Refining a minibinder against valine--tRNA ligase

Valine--tRNA ligase is the enzyme that attaches valine to its transfer RNA. The site is a mostly helical surface where aromatic and methionine side chains lie among charged ones.

Target sequence, possibly just one domain: MLQKNYDREIEKKWQKQWADEHIYRFDEKDSVRPIYSIDTPPPFTSGELHMGHVLSYSFIDFAARYKRMRGFNVFYPQGWDSQGFPTEVKVEKKFGRLPPVQFREKCVEWTREFIARMKQQMTEMGFSPDWRYEYITMEPSYHRKVQISLIKMYKEKLVYRAK

Starting binder, 68 residues: RVLTKEEFFQVIRFQLYMMIDMMEKNGDDDDDDLKAVRKALKIVEEMADDDDFDPEEFVIFLALLFAN

Folding the sequences together gives this model.
Amino acid sequence: MLQKNYDREIEKKWQKQWADEHIYRFDEKDSVRPIYSIDTPPPFTSGELHMGHVLSYSFIDFAARYKRMRGFNVFYPQGWDSQGFPTEVKVEKKFGRLPPVQFREKCVEWTREFIARMKQQMTEMGFSPDWRYEYITMEPSYHRKVQISLIKMYKEKLVYRAK
Amino acid sequence: RVLTKEEFFQVIRFQLYMMIDMMEKNGDDDDDDLKAVRKALKIVEEMADDDDFDPEEFVIFLALLFAN
């Protein structure tokens, strides 16, 4: 069966080649190719990717790869939603009530750990965001990356989304 | 540069394979999502050799199949 005989080493070679060729990169200086911009809802960092995330993010990745095949300059950032009551609930359940400073520190540690785990899971699935534009909500760089994306979309008359 | 048709199908096959592997390790062979992913993989293998293949229609078909 194709499933049992699929060689993951072939995919590793392809992924290395695509990374070396910078195929996943958005080219900020390219004014010729039409831009295709992807607004992926960032997952909460309270837990690992679940199957619902994997399915919906796979569809997004399929569209990104299709648009790259069609010659689009694809902007595909991946974000993480570090805000959230879900993280606070998980931290309080695991560690109990903590003084406010310690609680915030545990939430930061929890967020950092799950971003790393989810990023690893996405990499293992072969997802192809431009990791140079990785963002975490509520960090100062997040506002700059969103503003850059909007400016580039407005500069490209071929890529407008319904308001 | 531009992704080729072969490169496009290579990564889609890989991602469908990885989904099947994850769902089978969870032990639910009656999962409707698992059945949908297996069907998508079969269609991808048939479409890879089809000269009339339209990749955009295929991406739309996959979206409808999984209904996010």
């Amino acid at each position: 069966m194709l499933q049992k005989n699929y060689d993951r080493e072939i995919e590793k070679k392809w992924q290395k080649q695509w990374a070396d060729e910078h195929i996943y990169r958005f080219d900020e200086k390219d004014s010729v190719r039409p831009i295709y911009s992807i607004d992926t809802p960032p997952p909460f960092t309270s837990g690992e990717l679940h199957m619902g995330h994997v399915l919906s993010y796979s569809f997004i990745d399929f569209a990104a790869r299709y648009k790259r095949m069609r010659g689009f300059n694809v902007f595909y950032p991946q974000g993480w939603d570090s805000q959230g009551f879900p993280t606070e609930v998980k931290v309080e359940k695991k560690f109990g009530r903590l003084p406010p400073v310690q609680f915030r520190e545990k939430c930061v540690e929890w967020t950092r750990e799950f971003i790393a785990r989810m990023k690893q899971q996405m990499t293992e699935m072969g997802f192809s965001p431009d990791w140079r534009y990785e963002y975490i909500t509520m960090e100062p760089s997040y506002h700059r990356k969103v503003q850059i994306s909007l400016i580039k979309m407005y500069k490209e008359k071929l890529v407008y989304r319904a308001k | 540069r531009v992704l080729t048709k072969e490169e496009f199908f290579q990564v889609i096959r890989f991602q469908l394979y990885m989904m099947i592997d994850m769902m089978e390790k969870n032990g639910d062979d009656d999962d409707d999502d698992l059945k949908a992913v297996r069907k998508a993989l079969k269609i991808v293998e048939e479409m890879a050799d089809d000269d009339d293949f339209d990749p955009e229609e295929f991406v739309i078909f996959l979206a409808l199949l999984f209904a996010n």

All structures and binding effects here are computed rather than measured, so they may be mistaken.

The binder's first helix lies across the site, flanked by its N-terminal loop and third helix. Each mutant is made from the best design so far, the incumbent, and compared with it. Mutations always name binder residues.

F8M vs. the incumbent: predicted binding favors the incumbent. In the first helix, F8 rests against the target's R65, Y66 and M69, whereas the mutant yields no reliable pose. A flexible methionine may be a poor substitute for a flat ring here.

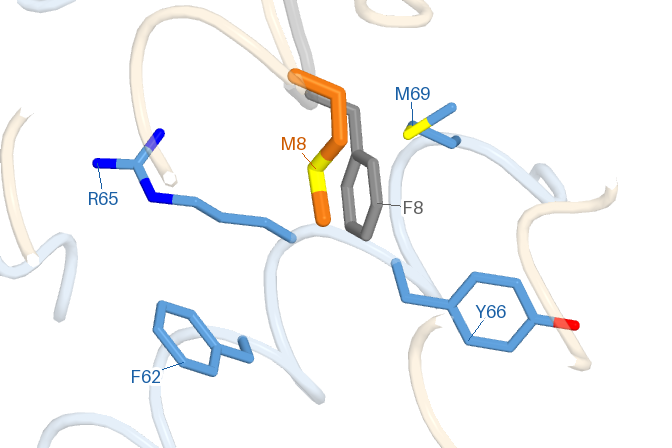
F8M near target F62, R65, Y66 and M69, with the old side chain gray, the new one orange and target residues blue. Dashes in these pictures mark polar contacts in a single prediction; the description keeps to bonds found in a majority of the models.

The modelled interface with L3Y is about as good as the incumbent's. Tyrosine keeps this loop leucine's contacts with target W18, I23, R65 and M69, reaches R68 and hydrogen-bonds to R65. Binder Q10 loses its hydrogen bonds, which may offset the gain.

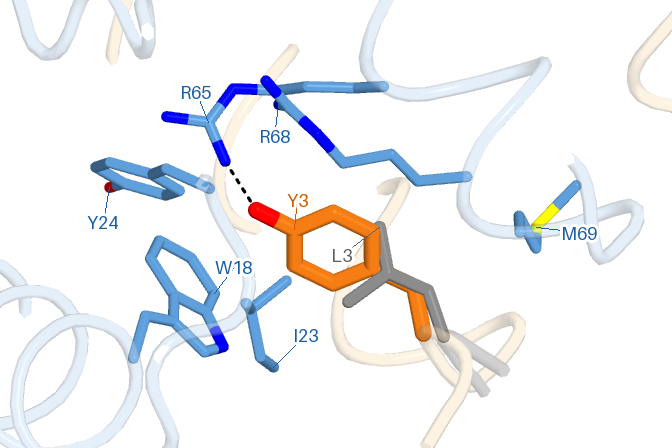
L3Y among target W18, I23, R65, R68 and M69.

Q15R is likely an improvement. In the middle of the first helix, glutamine hydrogen-bonds to target D61 and the G126 backbone while touching F62 and F127. Arginine makes a salt bridge with D61 and adds hydrogen bonds to S58 and the M125 backbone. Its reach and charge seem to outweigh repulsion from the target's nearby R65. This mutant becomes the incumbent.

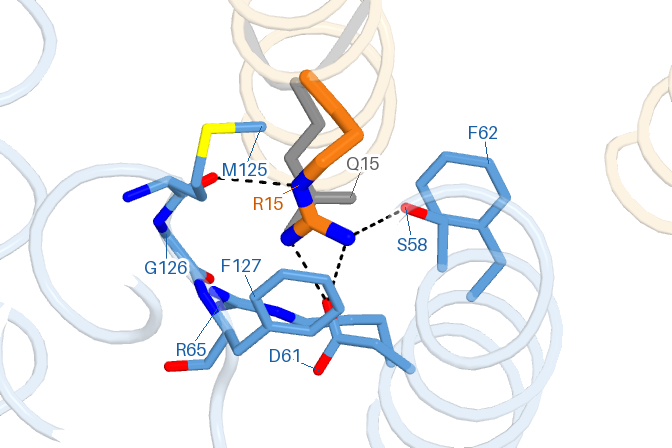
Q15R with target S58, D61, F62, R65, M125 and G126.

Under R15N, predicted affinity goes down. Asparagine still hydrogen-bonds to target S58 and the M125 backbone, but gives up the D61 salt bridge and the contacts with G126 and F127. A short, neutral side chain probably cannot make full use of this pocket, so R15 stays.

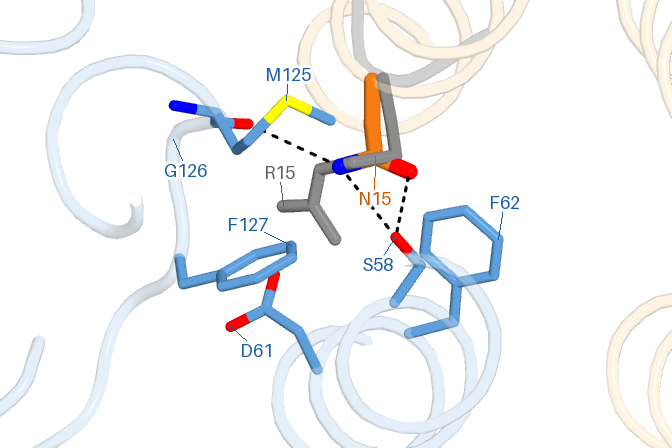
R15N with target S58, D61, M125, G126 and F127.

With M18R, computed binding is steady. Methionine, further along the first helix, lies against target R8 and M125. Arginine gains a salt bridge with target E11 and a hydrogen bond to the E124 backbone, but brings its positive charge close to R8. These effects may cancel, and the mutation is set aside.

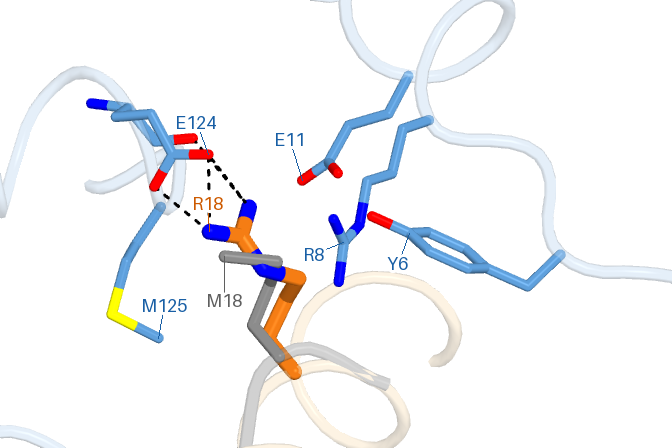
M18R beside target Y6, R8, E11, E124 and M125.

V11A+M18R+D21K vs. the incumbent: the predicted advantage goes to the mutant. Alanine keeps valine's contacts with target W18 and R65 but loses F62. The new arginine again pairs with target E11, while lysine abandons the aspartate's salt bridge to target R8 and finds no lasting partner. Binder F14 gains contact with target I10 and W14. M18R alone was a tie, and neither companion is tested singly, so the credit belongs to the set. All three are carried forward.

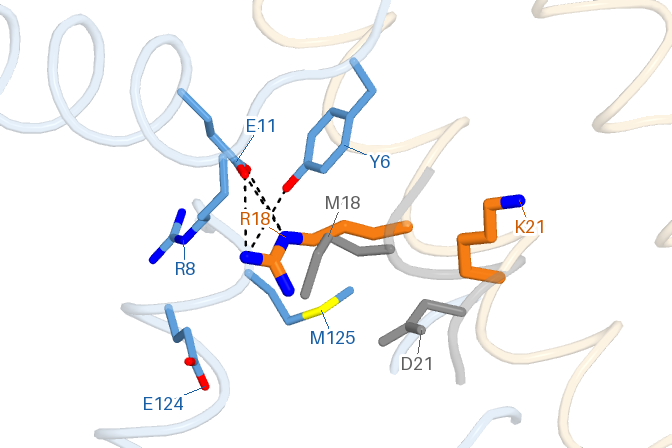
M18R and D21K near target Y6, R8, E11 and M125.

The interface with F8W is likely worse than the incumbent's. Tryptophan keeps the contacts with target R65, Y66 and M69 and even hydrogen-bonds to the F62 backbone. The contacts do not explain the decline, though the larger ring may fit less comfortably.

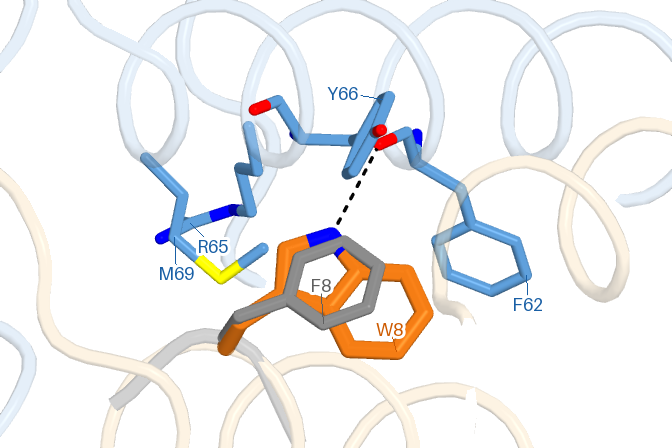
F8W against target F62, R65, Y66 and M69.

D33E is likely a wash. In the second helix, aspartate leans against target L55, which glutamate only grazes. Neither acid is a natural partner for leucine, so little seems to be at stake.

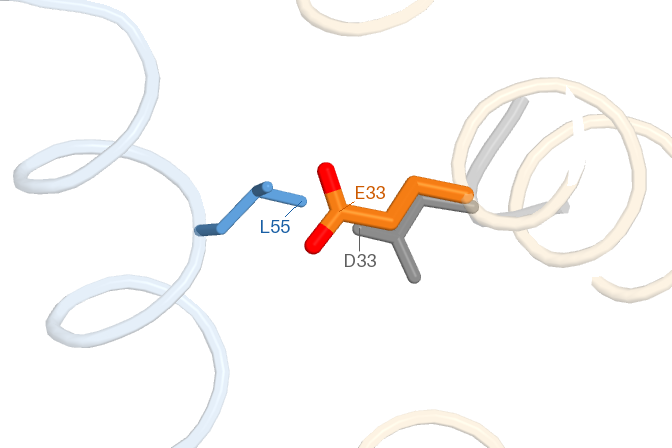
D33E next to target L55.

Under E7D, modelled affinity holds steady. Early in the first helix, glutamate lies against target W14 and W18 and hydrogen-bonds to the latter. Aspartate keeps that bond and loses the packing, but also escapes the like charge of target E21, perhaps an even trade.

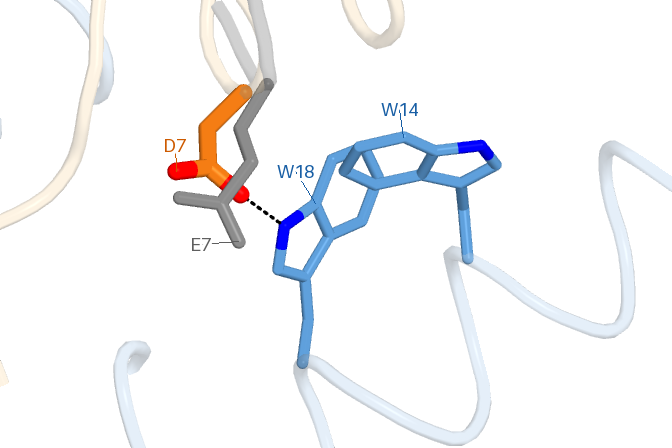
E7D near target W14 and W18, with the old binder laid onto the new pose.

For L16S+Y17I+M22I, the computed verdict is no real change. Within the first helix, serine loses leucine's contact with target F62, while isoleucine 17 touches target Y6 as tyrosine did. Isoleucine 22 keeps target M51 and exchanges H50 and V54 for M125. The set is tolerated but not kept, and its separate effects are unknown.

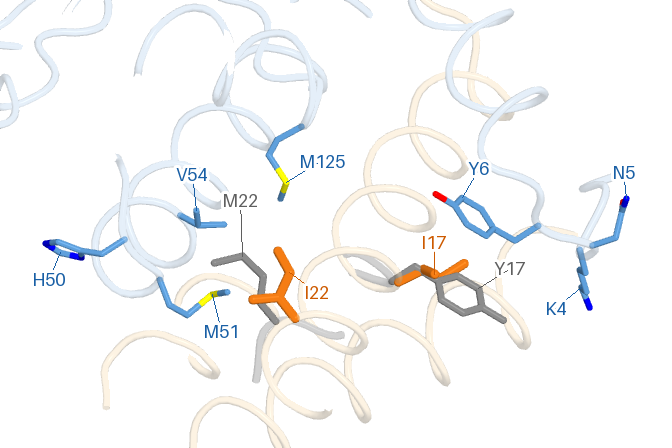
M22I and Y17I near target Y6, H50, M51, V54 and M125.

L3V vs. the incumbent: a predicted tie. The smaller valine loses target W18 and R65, keeps R68 and M69, and picks up I23. The loop appears able to settle against different parts of this patch.

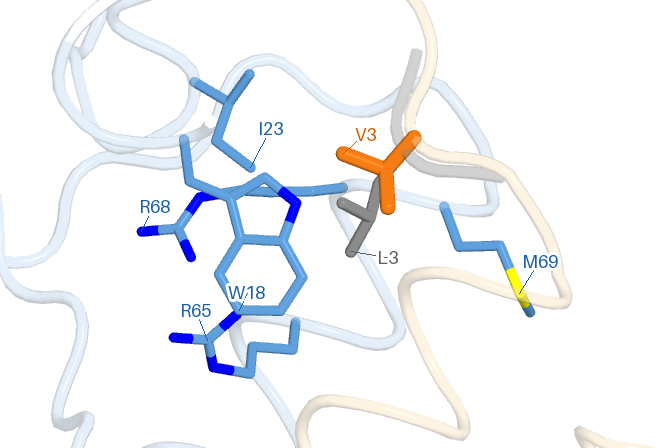
L3V among target W18, I23, R65, R68 and M69.

The interface with L3F is likely equal to the incumbent's. Phenylalanine retains all of leucine's partners and adds target I23. With tyrosine and valine also tying, position 3 seems to accept hydrophobic side chains without rewarding bulk.

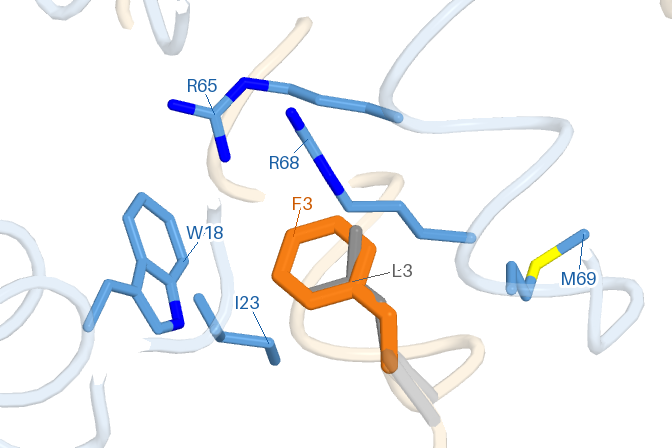
L3F among target W18, I23, R65, R68 and M69, with the old binder laid onto the new pose.

A63I is expected to make little difference. In the third helix, alanine only brushes target F59, whereas isoleucine sits against it. The hydrophobic pairing is sensible, but apparently adds too little to matter.

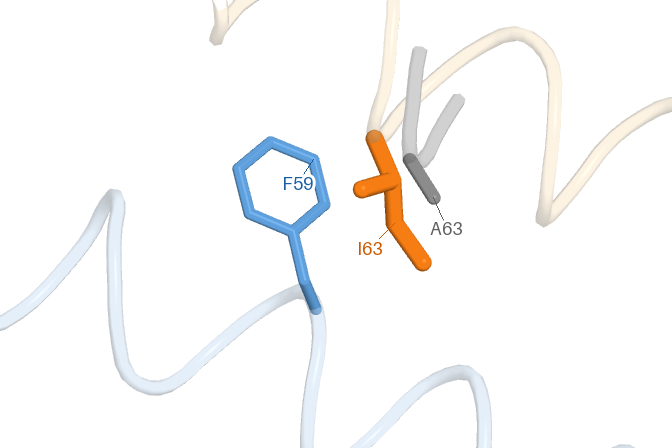
A63I beside target F59.

Under R1A, predicted affinity stays level. The terminal arginine's salt bridge with target E21 and contact with I23 disappear, leaving alanine faintly touching R68 and M69. A salt bridge at a chain end may be worth little because water competes for both charges.

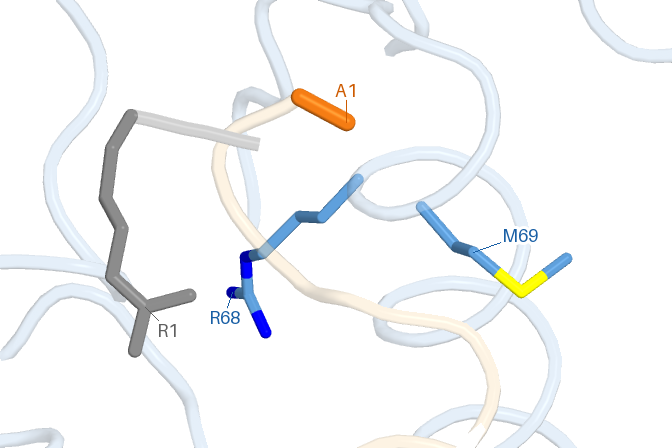
R1A near target R68 and M69, with the old binder laid onto the new pose.

With F8V+A11R+E45S, computed binding is much worse. The mutant has no trustworthy pose, so its contacts cannot be read. Valine removes the ring that lay against target R65, Y66 and M69, and arginine puts bulk and positive charge where alanine met W18 and R65. Serine replaces a second-helix glutamate that hardly reached target L2. The first two are plausible culprits, but none is isolated.

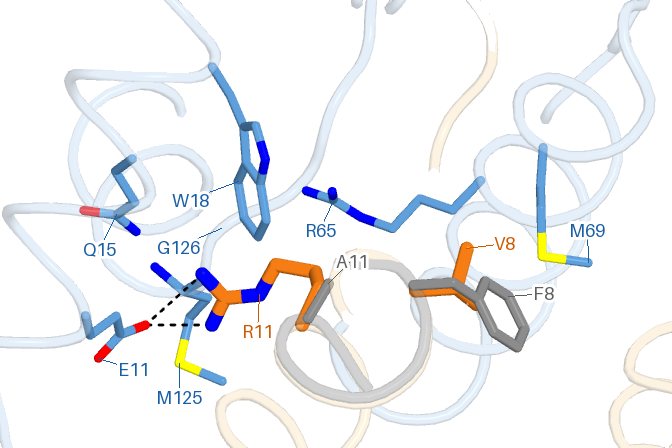
A11R and F8V near target W18, R65 and M69.

R15E vs. the incumbent: the prediction is a draw. Glutamate loses arginine's hydrogen bonds and sits near the like charge of target D61, but forms a salt bridge with target R65. With both charges on offer, this pocket apparently suits a long side chain of either sign. R15 remains.

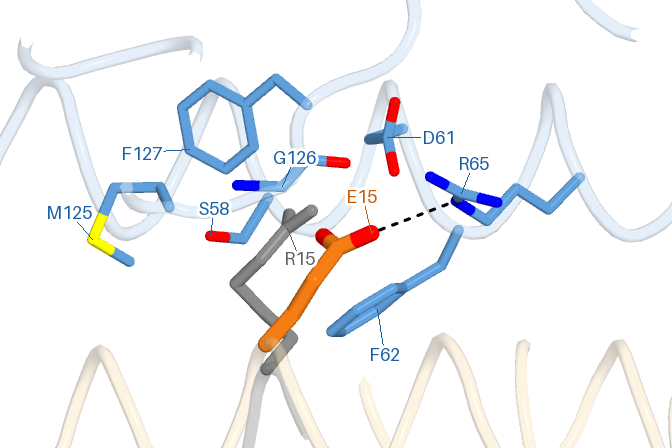
R15E with target S58, D61, F62, R65 and G126.

The interface with V59L is likely better than the incumbent's. From the third helix, valine touches only target Y66, while leucine reaches F62 as well. The extra carbon probably fills space against these aromatic rings and buries more hydrophobic surface. The mutation is kept.

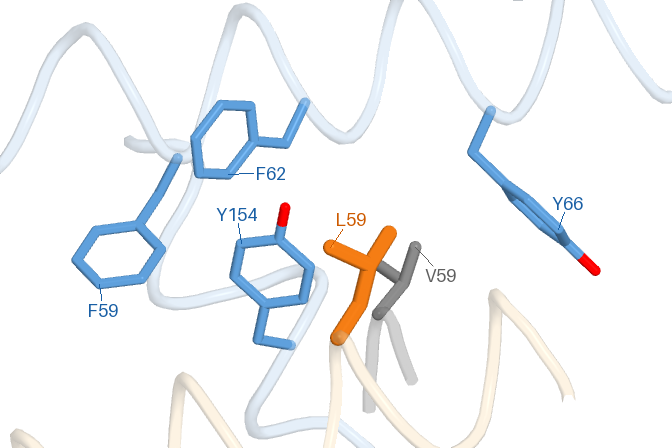
V59L near target F59, F62 and Y66.

F8W, now alongside L59, is likely a setback. Tryptophan again keeps target R65, Y66 and M69 and hydrogen-bonds to the F62 backbone, while binder K5 and L16 gain contacts. As before, the contacts leave the loss unexplained, but its recurrence supports a preference for phenylalanine.

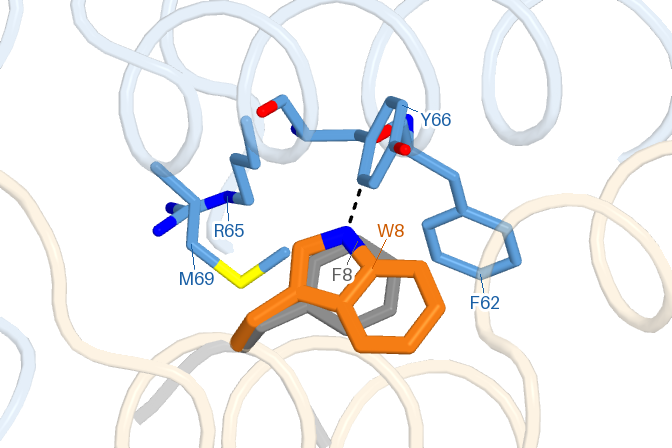
F8W with target F62, R65, Y66 and M69.

The best design overall carries V11A+Q15R+M18R+D21K+V59L. It is predicted to bind far better than the start, and its interface is modelled with confidence.

Final binder: RVLTKEEFFQAIRFRLYRMIKMMEKNGDDDDDDLKAVRKALKIVEEMADDDDFDPEEFLIFLALLFAN

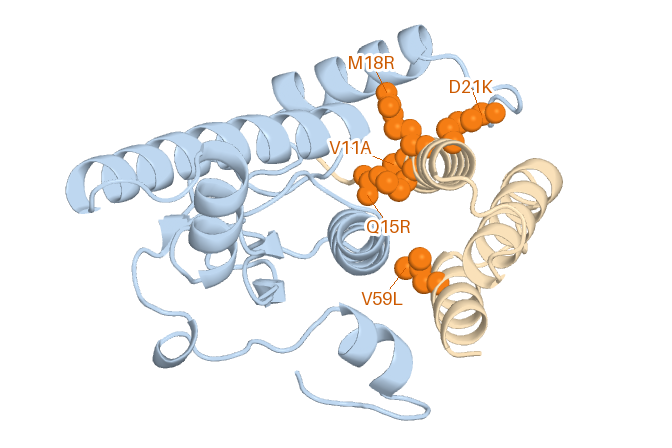
The final complex, with the target pale blue, the binder pale orange and side chains that differ from the start as orange spheres.

The predictions favor hydrophobic cover for the target's F62, Y66 and M69, with phenylalanine at binder position 8 and leucine at 59. At position 15 they favor a long, charged side chain: arginine paired with target D61, or about equally glutamate paired with R65. Alanine at 11, arginine at 18 facing target E11, and lysine at 21 are supported as a group. Binder F14 lies among target Y6, I10 and W14, and binder M19, M22 and M23 surround target M51, though these positions are never varied alone.

Positions 1, 3, 7, 33 and 63 look tolerant of the changes tried, and extra contacts there bring no predicted gain. The models argue against methionine or tryptophan at 8, asparagine at 15, and the combination F8V+A11R+E45S.